The target was a DUF3297 family protein from Moritella, and the binder was a 123-residue nanobody.

Target sequence: MNDTTSKPALPDHLSGNPRSPHHDEAVFQFDIGIMLNGKERFDVEEYCISEGWVKVPSHKALDRRGQPLMMTMKGKVEAFYK

Starting nanobody: QVQLQESGGGLVQAGGSLRLSCAASGQTFSIKYMGWFRQAPGKEREFVALINLGDGIEYYADSVQGRFTISRDNAETTVYLQMNSLKPEDTAVYYCAAALEFDPDYPLDMDYWGQGTQVTVSS

Here is the predicted structure of the unmutated complex.
């Protein structure tokens, strides 16, 4: 039987930041969608399905260190390949 | 025409807990977001936590994520902030705020503000 390359399973916790321990280069070969409470989001930098959150940056506001303010949004998270 | 009344502030030791309440009255059908901001002496007011009254999505600043929990009653006109593992840097006047819309790029652009309640965390 020929081995057919397939998309890897999406992890429970995934970060778009290459320096994060939750970064997974293999899954980023494909387009990924994120749902929060049944509504697709396009601004997610990190998610965790089991803990039920996504992280989104503010594009204007900064934290105390001068970095983009990060907000954790809690809800039902679903990840999928497009 | 929305009035916000905070309560529950006070003095607490580091490592302790405190629960803030905010009751909304008036034309509450005109708000979809309620939450908490804080301002320490000499600093700008900053976002703490927010809840969307329609879909229940909770928003947290990274500095309080995991320590603070926002919630609401079933009537959806009162919100609470449970503050655990308090630190001296959490010392601030805490403001309840409400808005019809919320934009993470402009978190301070809220429609209604309470008068504030003092939280002091001693070391």
């Amino acid at each position: 039987m020929n081995d057919t390359t397939s998309k890897p399973a999406l992890p429970d916790h995934l970060s778009g930041n290459p320096r994060s321990p939750h970064h997974d280069e293999a899954v980023f070969q494909f387009d990924i969608g994120i749902m929060l409470n049944g509504k697709e989001r396009f601004d997610v930098e990190e998610y965790c399905i089991s803990e039920g959150w996504v992280k989104v940056p503010s594009h204007k506001a900064l934290d105390r260190r001068g970095q983009p303010l990060m907000m954790t949004m809690k809800g039902k998270v679903e990840a999928f390949y497009k | 025409q929305v009035q916000l009344q905070e309560s529950g502030g006070g003095l607490v030791q580091a490592g302790g807990s405190l629960r803030l309440s905010c009751a909304a009255s008036g034309q509450t059908f005109s708000i979809k977001y309620m939450g908490w901001f804080r301002q320490a002496p000499g600093k700008e007011r900053e976002f703490v936590a927010l809840i969307n009254l329609g879909d229940g999505i909770e928003y947290y600043a990274d500095s309080v994520q995991g320590r603070f929990t926002i919630s609401r009653d079933n009537a959806e006109t009162t919100v609470y902030l449970q503050m655990n593992s308090l630190k001296p840097e959490d010392t601030a006047v805490y403001y309840c705020a409400a808005a019809l819309e919320f934009d993470p790029d402009y978190p301070l652009d809220m429609d209604y503000w309470g008068q504030g309640t003092q939280v002091t965390v001693s070391s």

The site combined strands carrying the target's hydrophobic L36, V56, M71 and M73 with a more polar loop containing S58, H59, K60 and R64. The nanobody's CDR2 and adjoining framework paired backbone to backbone with target T72 and K74, while CDR3 reached across target M71 to the loop.

Nothing was measured in a lab: both the structures and the outcomes were computed. Each trial mutated the best nanobody so far, the incumbent. Numbering is sequential along each chain, and residues belong to the binder unless marked as the target's.

## Trial 1: E58Q and Y106D

Together, E58Q in CDR2 and Y106D in CDR3 were predicted to be deleterious. Glutamine kept the backbone hydrogen bond and packing with target K74, while aspartate replaced tyrosine's hydrogen bond to target K60 with a salt bridge. These reasonable-looking contacts did not explain the loss, and neither mutation could be blamed alone.

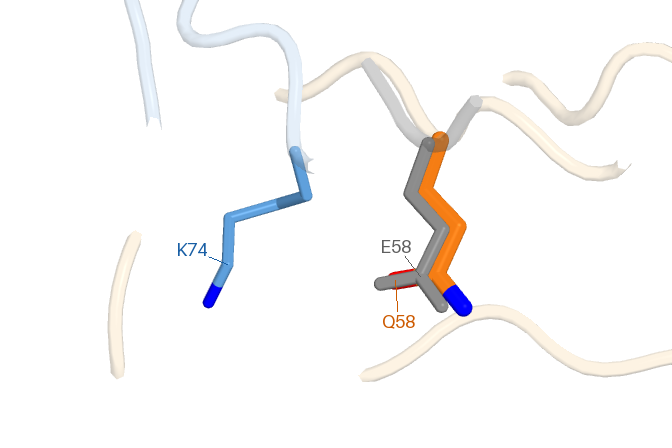
E58Q beside target K74, with the old side chain in gray, the new one in orange and the target in blue. Dashes in these pictures mark polar contacts in a single prediction; the description keeps to bonds found in a majority of the models.

## Trial 2: F102V

F102V, in CDR3, was expected to hurt badly. The phenylalanine had rested against target M71, and with valine the nanobody could not be placed reliably. Aromatic rings pack well against methionine, and valine was probably too short to substitute.

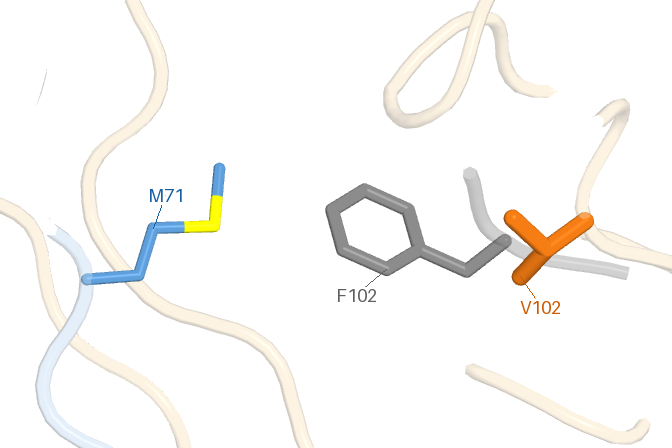
F102V laid onto the earlier design's pose, beside target M71.

## Trial 3: P104I

The CDR3 mutation P104I came out ahead in the prediction and entered the incumbent. Like proline, isoleucine touched target M71 and made a backbone hydrogen bond to target S58, but it also packed against target V56 and S58. Elsewhere, framework D62 gained a backbone hydrogen bond with target M70. Freeing the loop from proline's ring may have mattered as much as the added packing.

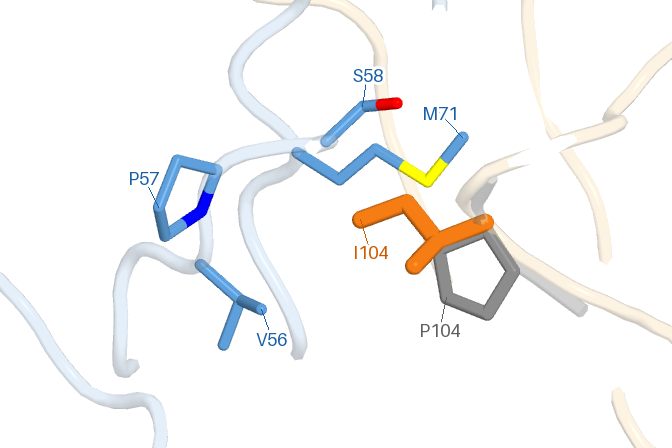
P104I among target V56, P57, S58 and M71.

## Trial 4: I104M and P107V

Combining I104M and P107V in CDR3 was predicted to destabilize the complex greatly. Methionine kept the backbone hydrogen bond to target S58 but stopped packing against it. P107 had sat against target A61, whereas valine only grazed target A61, L69 and M71. Either change could have loosened the loop's fit.

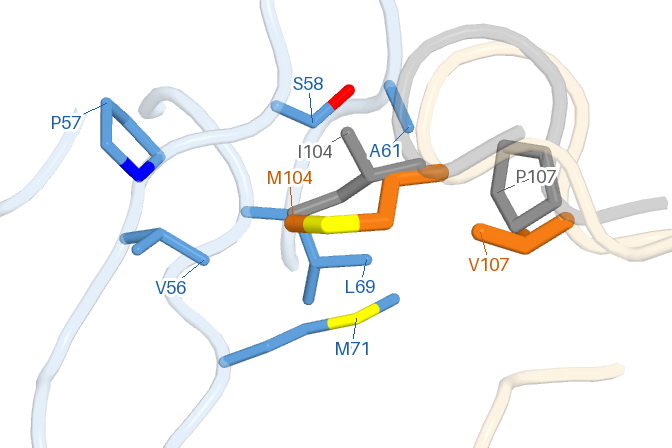
I104M and P107V with target V56, P57, S58, A61, L69 and M71.

## Trial 5: Y106P

Y106P fell far behind in the prediction. Tyrosine had both packed against and hydrogen-bonded to target K60, and the variant had no dependable binding pose. Proline removed the aromatic surface along the lysine and may also have distorted CDR3.

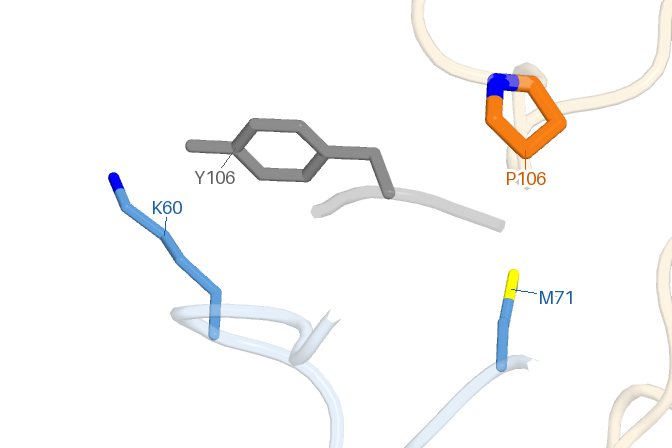
Y106P laid onto the earlier design's pose, with target K60 and M71.

## Trial 6: D105L

With D105L in CDR3, the nanobody was expected to be a much weaker binder. Aspartate had hydrogen-bonded to the backbone of target H59 and lain against target H59 and K60. Leucine is similar in shape but its side chain cannot accept that bond, which may be why the pose became uncertain.

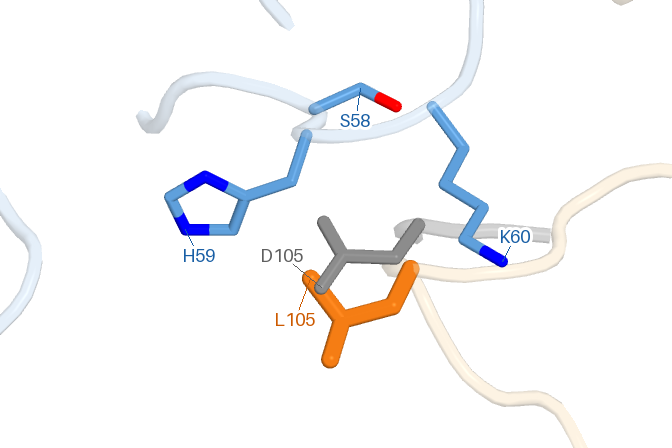
D105L beside target S58, H59 and K60.

## Trial 7: Y59I

Y59I, in CDR2, was predicted to be beneficial and was carried forward. Tyrosine had touched only target M73, while isoleucine reached both M71 and M73 on that strand. Nearby, I104 traded target V56 for M73, which I57 no longer touched. A branched hydrophobic side chain seemed to suit the paired methionines.

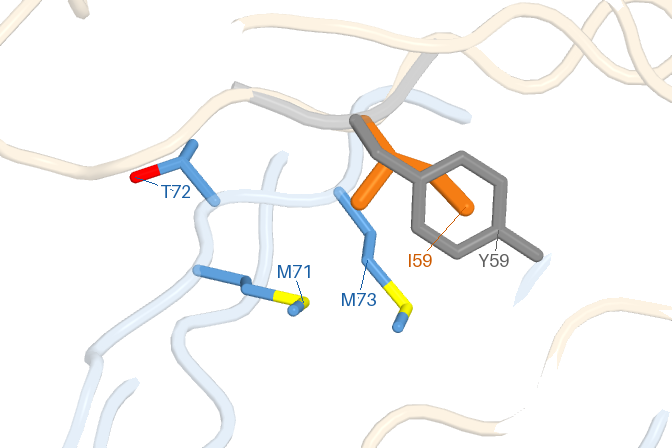
Y59I against target M71, T72 and M73.

## Trial 8: I57N

The CDR2 mutation I57N was expected to hurt. Isoleucine had packed against target L36 and N37, and asparagine exchanged that packing for a hydrogen bond to target N37. The polar bond apparently did not repay the lost hydrophobic contact.

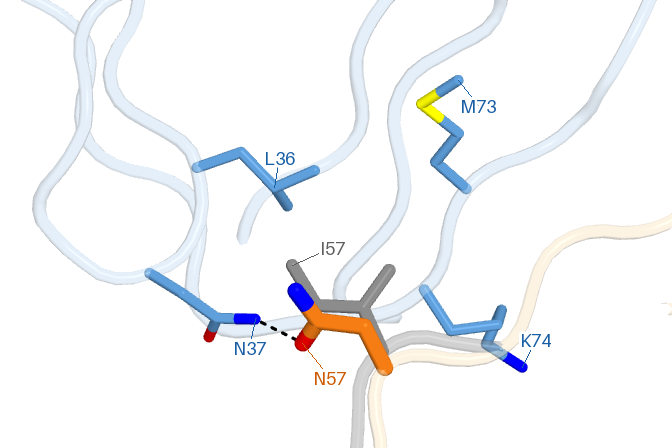
I57N with target L36, N37, M73 and K74.

## Trial 9: F102Q and Y106F

The pair F102Q and Y106F was predicted to be strongly deleterious. The original rings had lain against target M71 and K60, respectively, and no convincing complex emerged after the swap. Trial 2 made the loss of F102 the likelier cause, although Y106F was not tested alone.

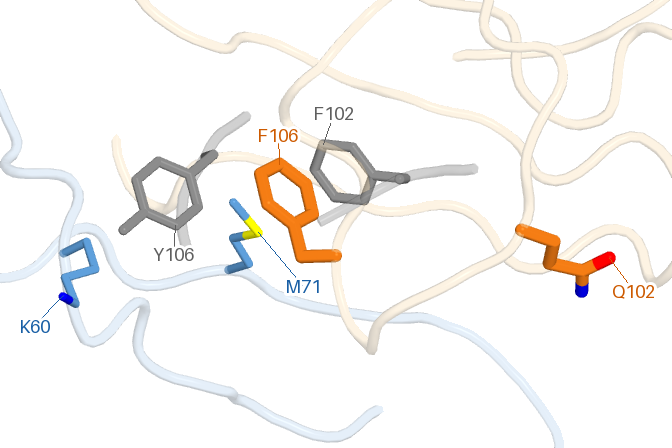
F102Q and Y106F laid onto the earlier design's pose, with target K60 and M71.

## Trial 10: D105G

D105G was predicted to destabilize the complex severely. Glycine left no side chain to meet target H59 and K60, and the nanobody's placement became unreliable. As with leucine, the missing carboxylate was a plausible cause, here perhaps compounded by a floppier loop.

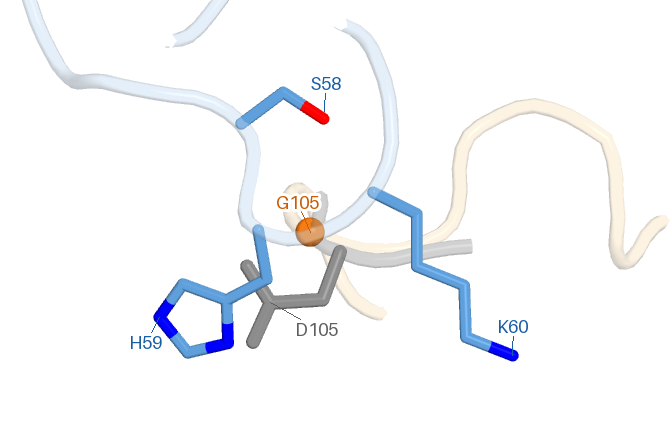
D105G beside target S58, H59 and K60.

## Trial 11: I59V and P107R

I59V with P107R came out far behind in the prediction. I59 had bridged target M71 and M73, and P107 had touched target A61, but the variant gave no trustworthy pose for comparison. Valine may have been too short, or arginine too bulky and positive for a target loop already carrying K60 and R64.

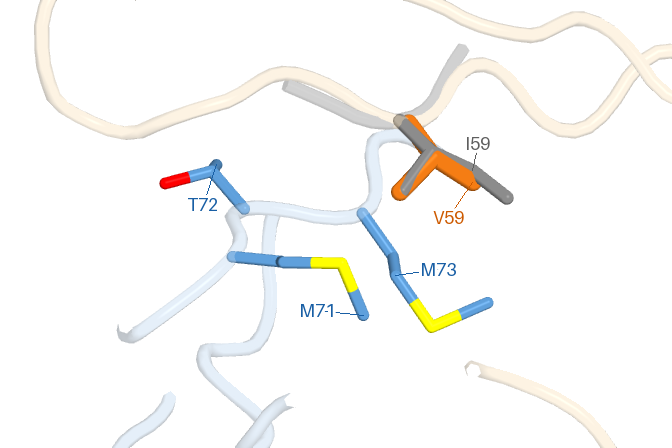
I59V against target M71, T72 and M73.

## Trial 12: I57R

I57R was expected to make a far weaker binder. Where isoleucine had fitted against target L36 and N37, arginine left the binding geometry unresolved. Its long, charged side chain probably suited this partly hydrophobic patch poorly.

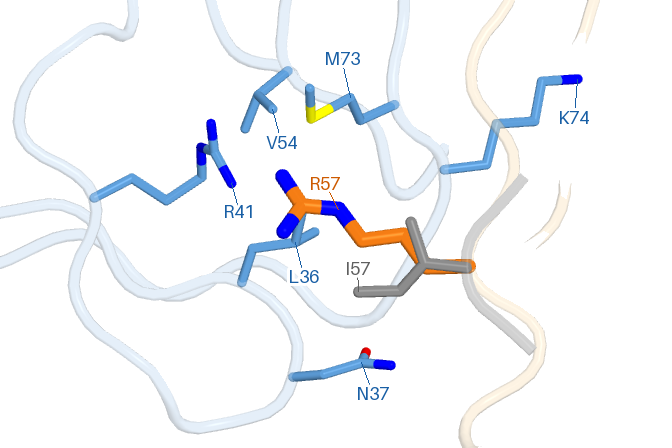
I57R laid onto the earlier design's pose, with target L36, N37, R41, V54, M73 and K74.

## Trial 13: D105E

D105E was predicted to be neutral, so the incumbent kept aspartate. Glutamate preserved the hydrogen bond to the target's H59 backbone and added others to target S58, H59 and K60, without a clear benefit. Set beside leucine and glycine, it suggested that the carboxylate mattered more than the side chain's length.

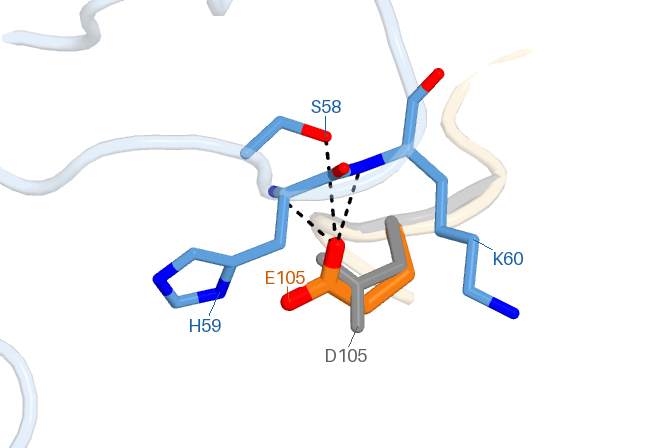
D105E beside target S58, H59 and K60.

## Trial 14: I104S

I104S came out about level in the prediction and was not adopted. Serine retained the backbone hydrogen bond to target S58 and the contact with target M71, but lost the packing against target S58 and M73. Hydrophobic bulk therefore seemed dispensable here, and the earlier gain may have owed more to removing proline.

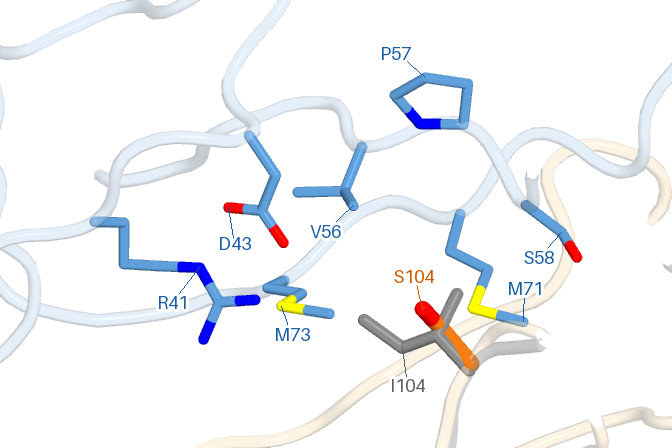
I104S with nearby target residues including V56, S58, M71 and M73.

## Trial 15: I57P

I57P was expected to hurt greatly. Proline still touched target L36 and exchanged target N37 for M73, a modest shift that hardly explained so large a loss. Its ring may have strained the backbone next to E58, which paired with the target strand at K74.

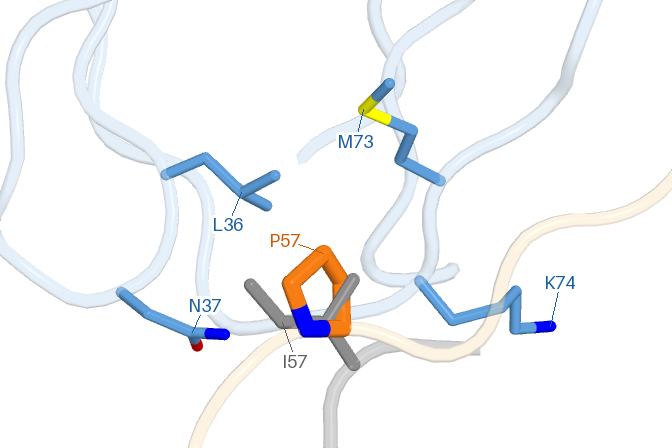
I57P with target L36, N37, M73 and K74.

## Trial 16: I104M

On its own, I104M was predicted to be deleterious. Methionine kept the backbone hydrogen bond and the contacts with target M71 and M73, but packed against target V56 instead of S58. Serine had lost that same packing without a clear penalty, so the trouble more likely lay in accommodating a long, flexible side chain.

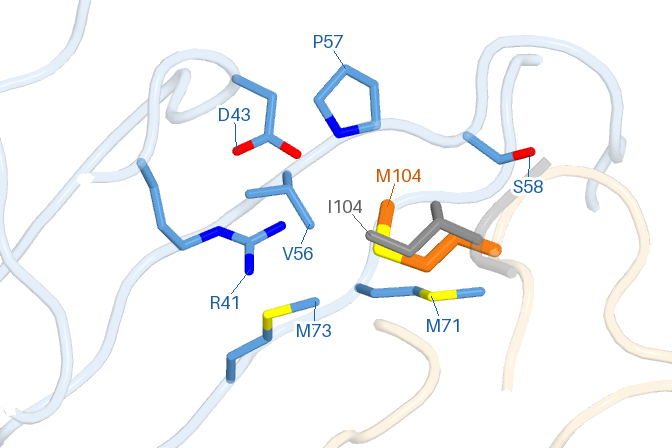
I104M with nearby target residues including V56, S58, M71 and M73.

## Trial 17: D105Y and Y106D

Exchanging neighbors through D105Y and Y106D was predicted to be highly destabilizing to the complex. The original pair had held target H59 and K60, and the reversed pair produced no reliable pose. An acid and a ring apparently needed their particular places, though the two effects could not be separated.

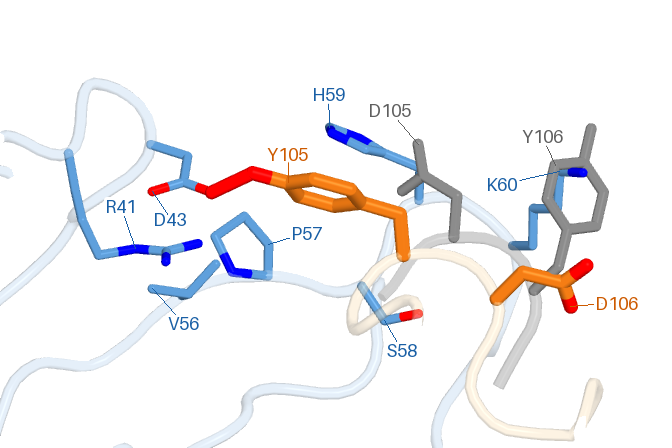
D105Y and Y106D with nearby target residues including S58, H59 and K60.

## Trial 18: F29S and I104V

F29S in CDR1 together with I104V was expected to help, and both joined the incumbent. Position 29 made no lasting target contact before or after. Valine kept the interactions with target S58 and M71 and touched target V56 instead of M73, while P107 regained target M71. A compact side chain may have let CDR3 settle better, but an indirect effect of F29S remained possible.

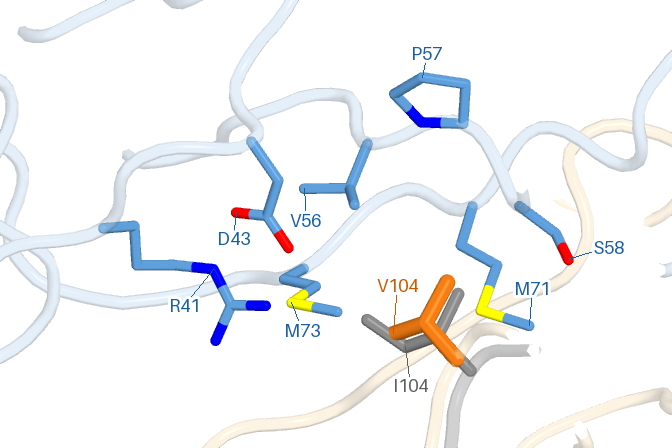
I104V with nearby target residues including V56, S58, M71 and M73.

## What the predictions favored

The best design carried F29S, Y59I and P104V relative to the start. It came out far ahead of that start in the prediction, with a confidently modelled interface.

Final nanobody: QVQLQESGGGLVQAGGSLRLSCAASGQTSSIKYMGWFRQAPGKEREFVALINLGDGIEIYADSVQGRFTISRDNAETTVYLQMNSLKPEDTAVYYCAAALEFDVDYPLDMDYWGQGTQVTVSS

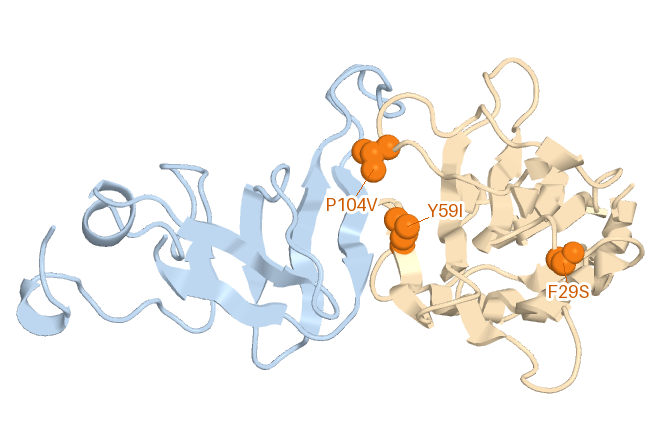
The whole final complex, with the target in pale blue, the binder in pale orange and the side chains that differ from the start as orange spheres.

The predictions favored hydrophobic cover for the target's strands: isoleucine at binder position 57 against target L36, isoleucine at 59 across target M71 and M73, and phenylalanine at 102 on target M71. Backbone hydrogen bonds from E58, Y60 and D62 ran alongside, with framework salt bridges from E46 to target R64 and from D62 to target K55.

At the target's loop, they favored a carboxylate at binder position 105 for the backbone of target H59. Position 104 accepted isoleucine, serine or valine, each keeping its backbone bond to target S58. Y106 on target K60 and P107 on target A61 seemed worth retaining, although P107 was changed only alongside other mutations.

The predictions disfavored asparagine, arginine or proline at binder position 57, loss of the ring at 102, proline or methionine at 104, loss of the acid at 105, and proline at 106.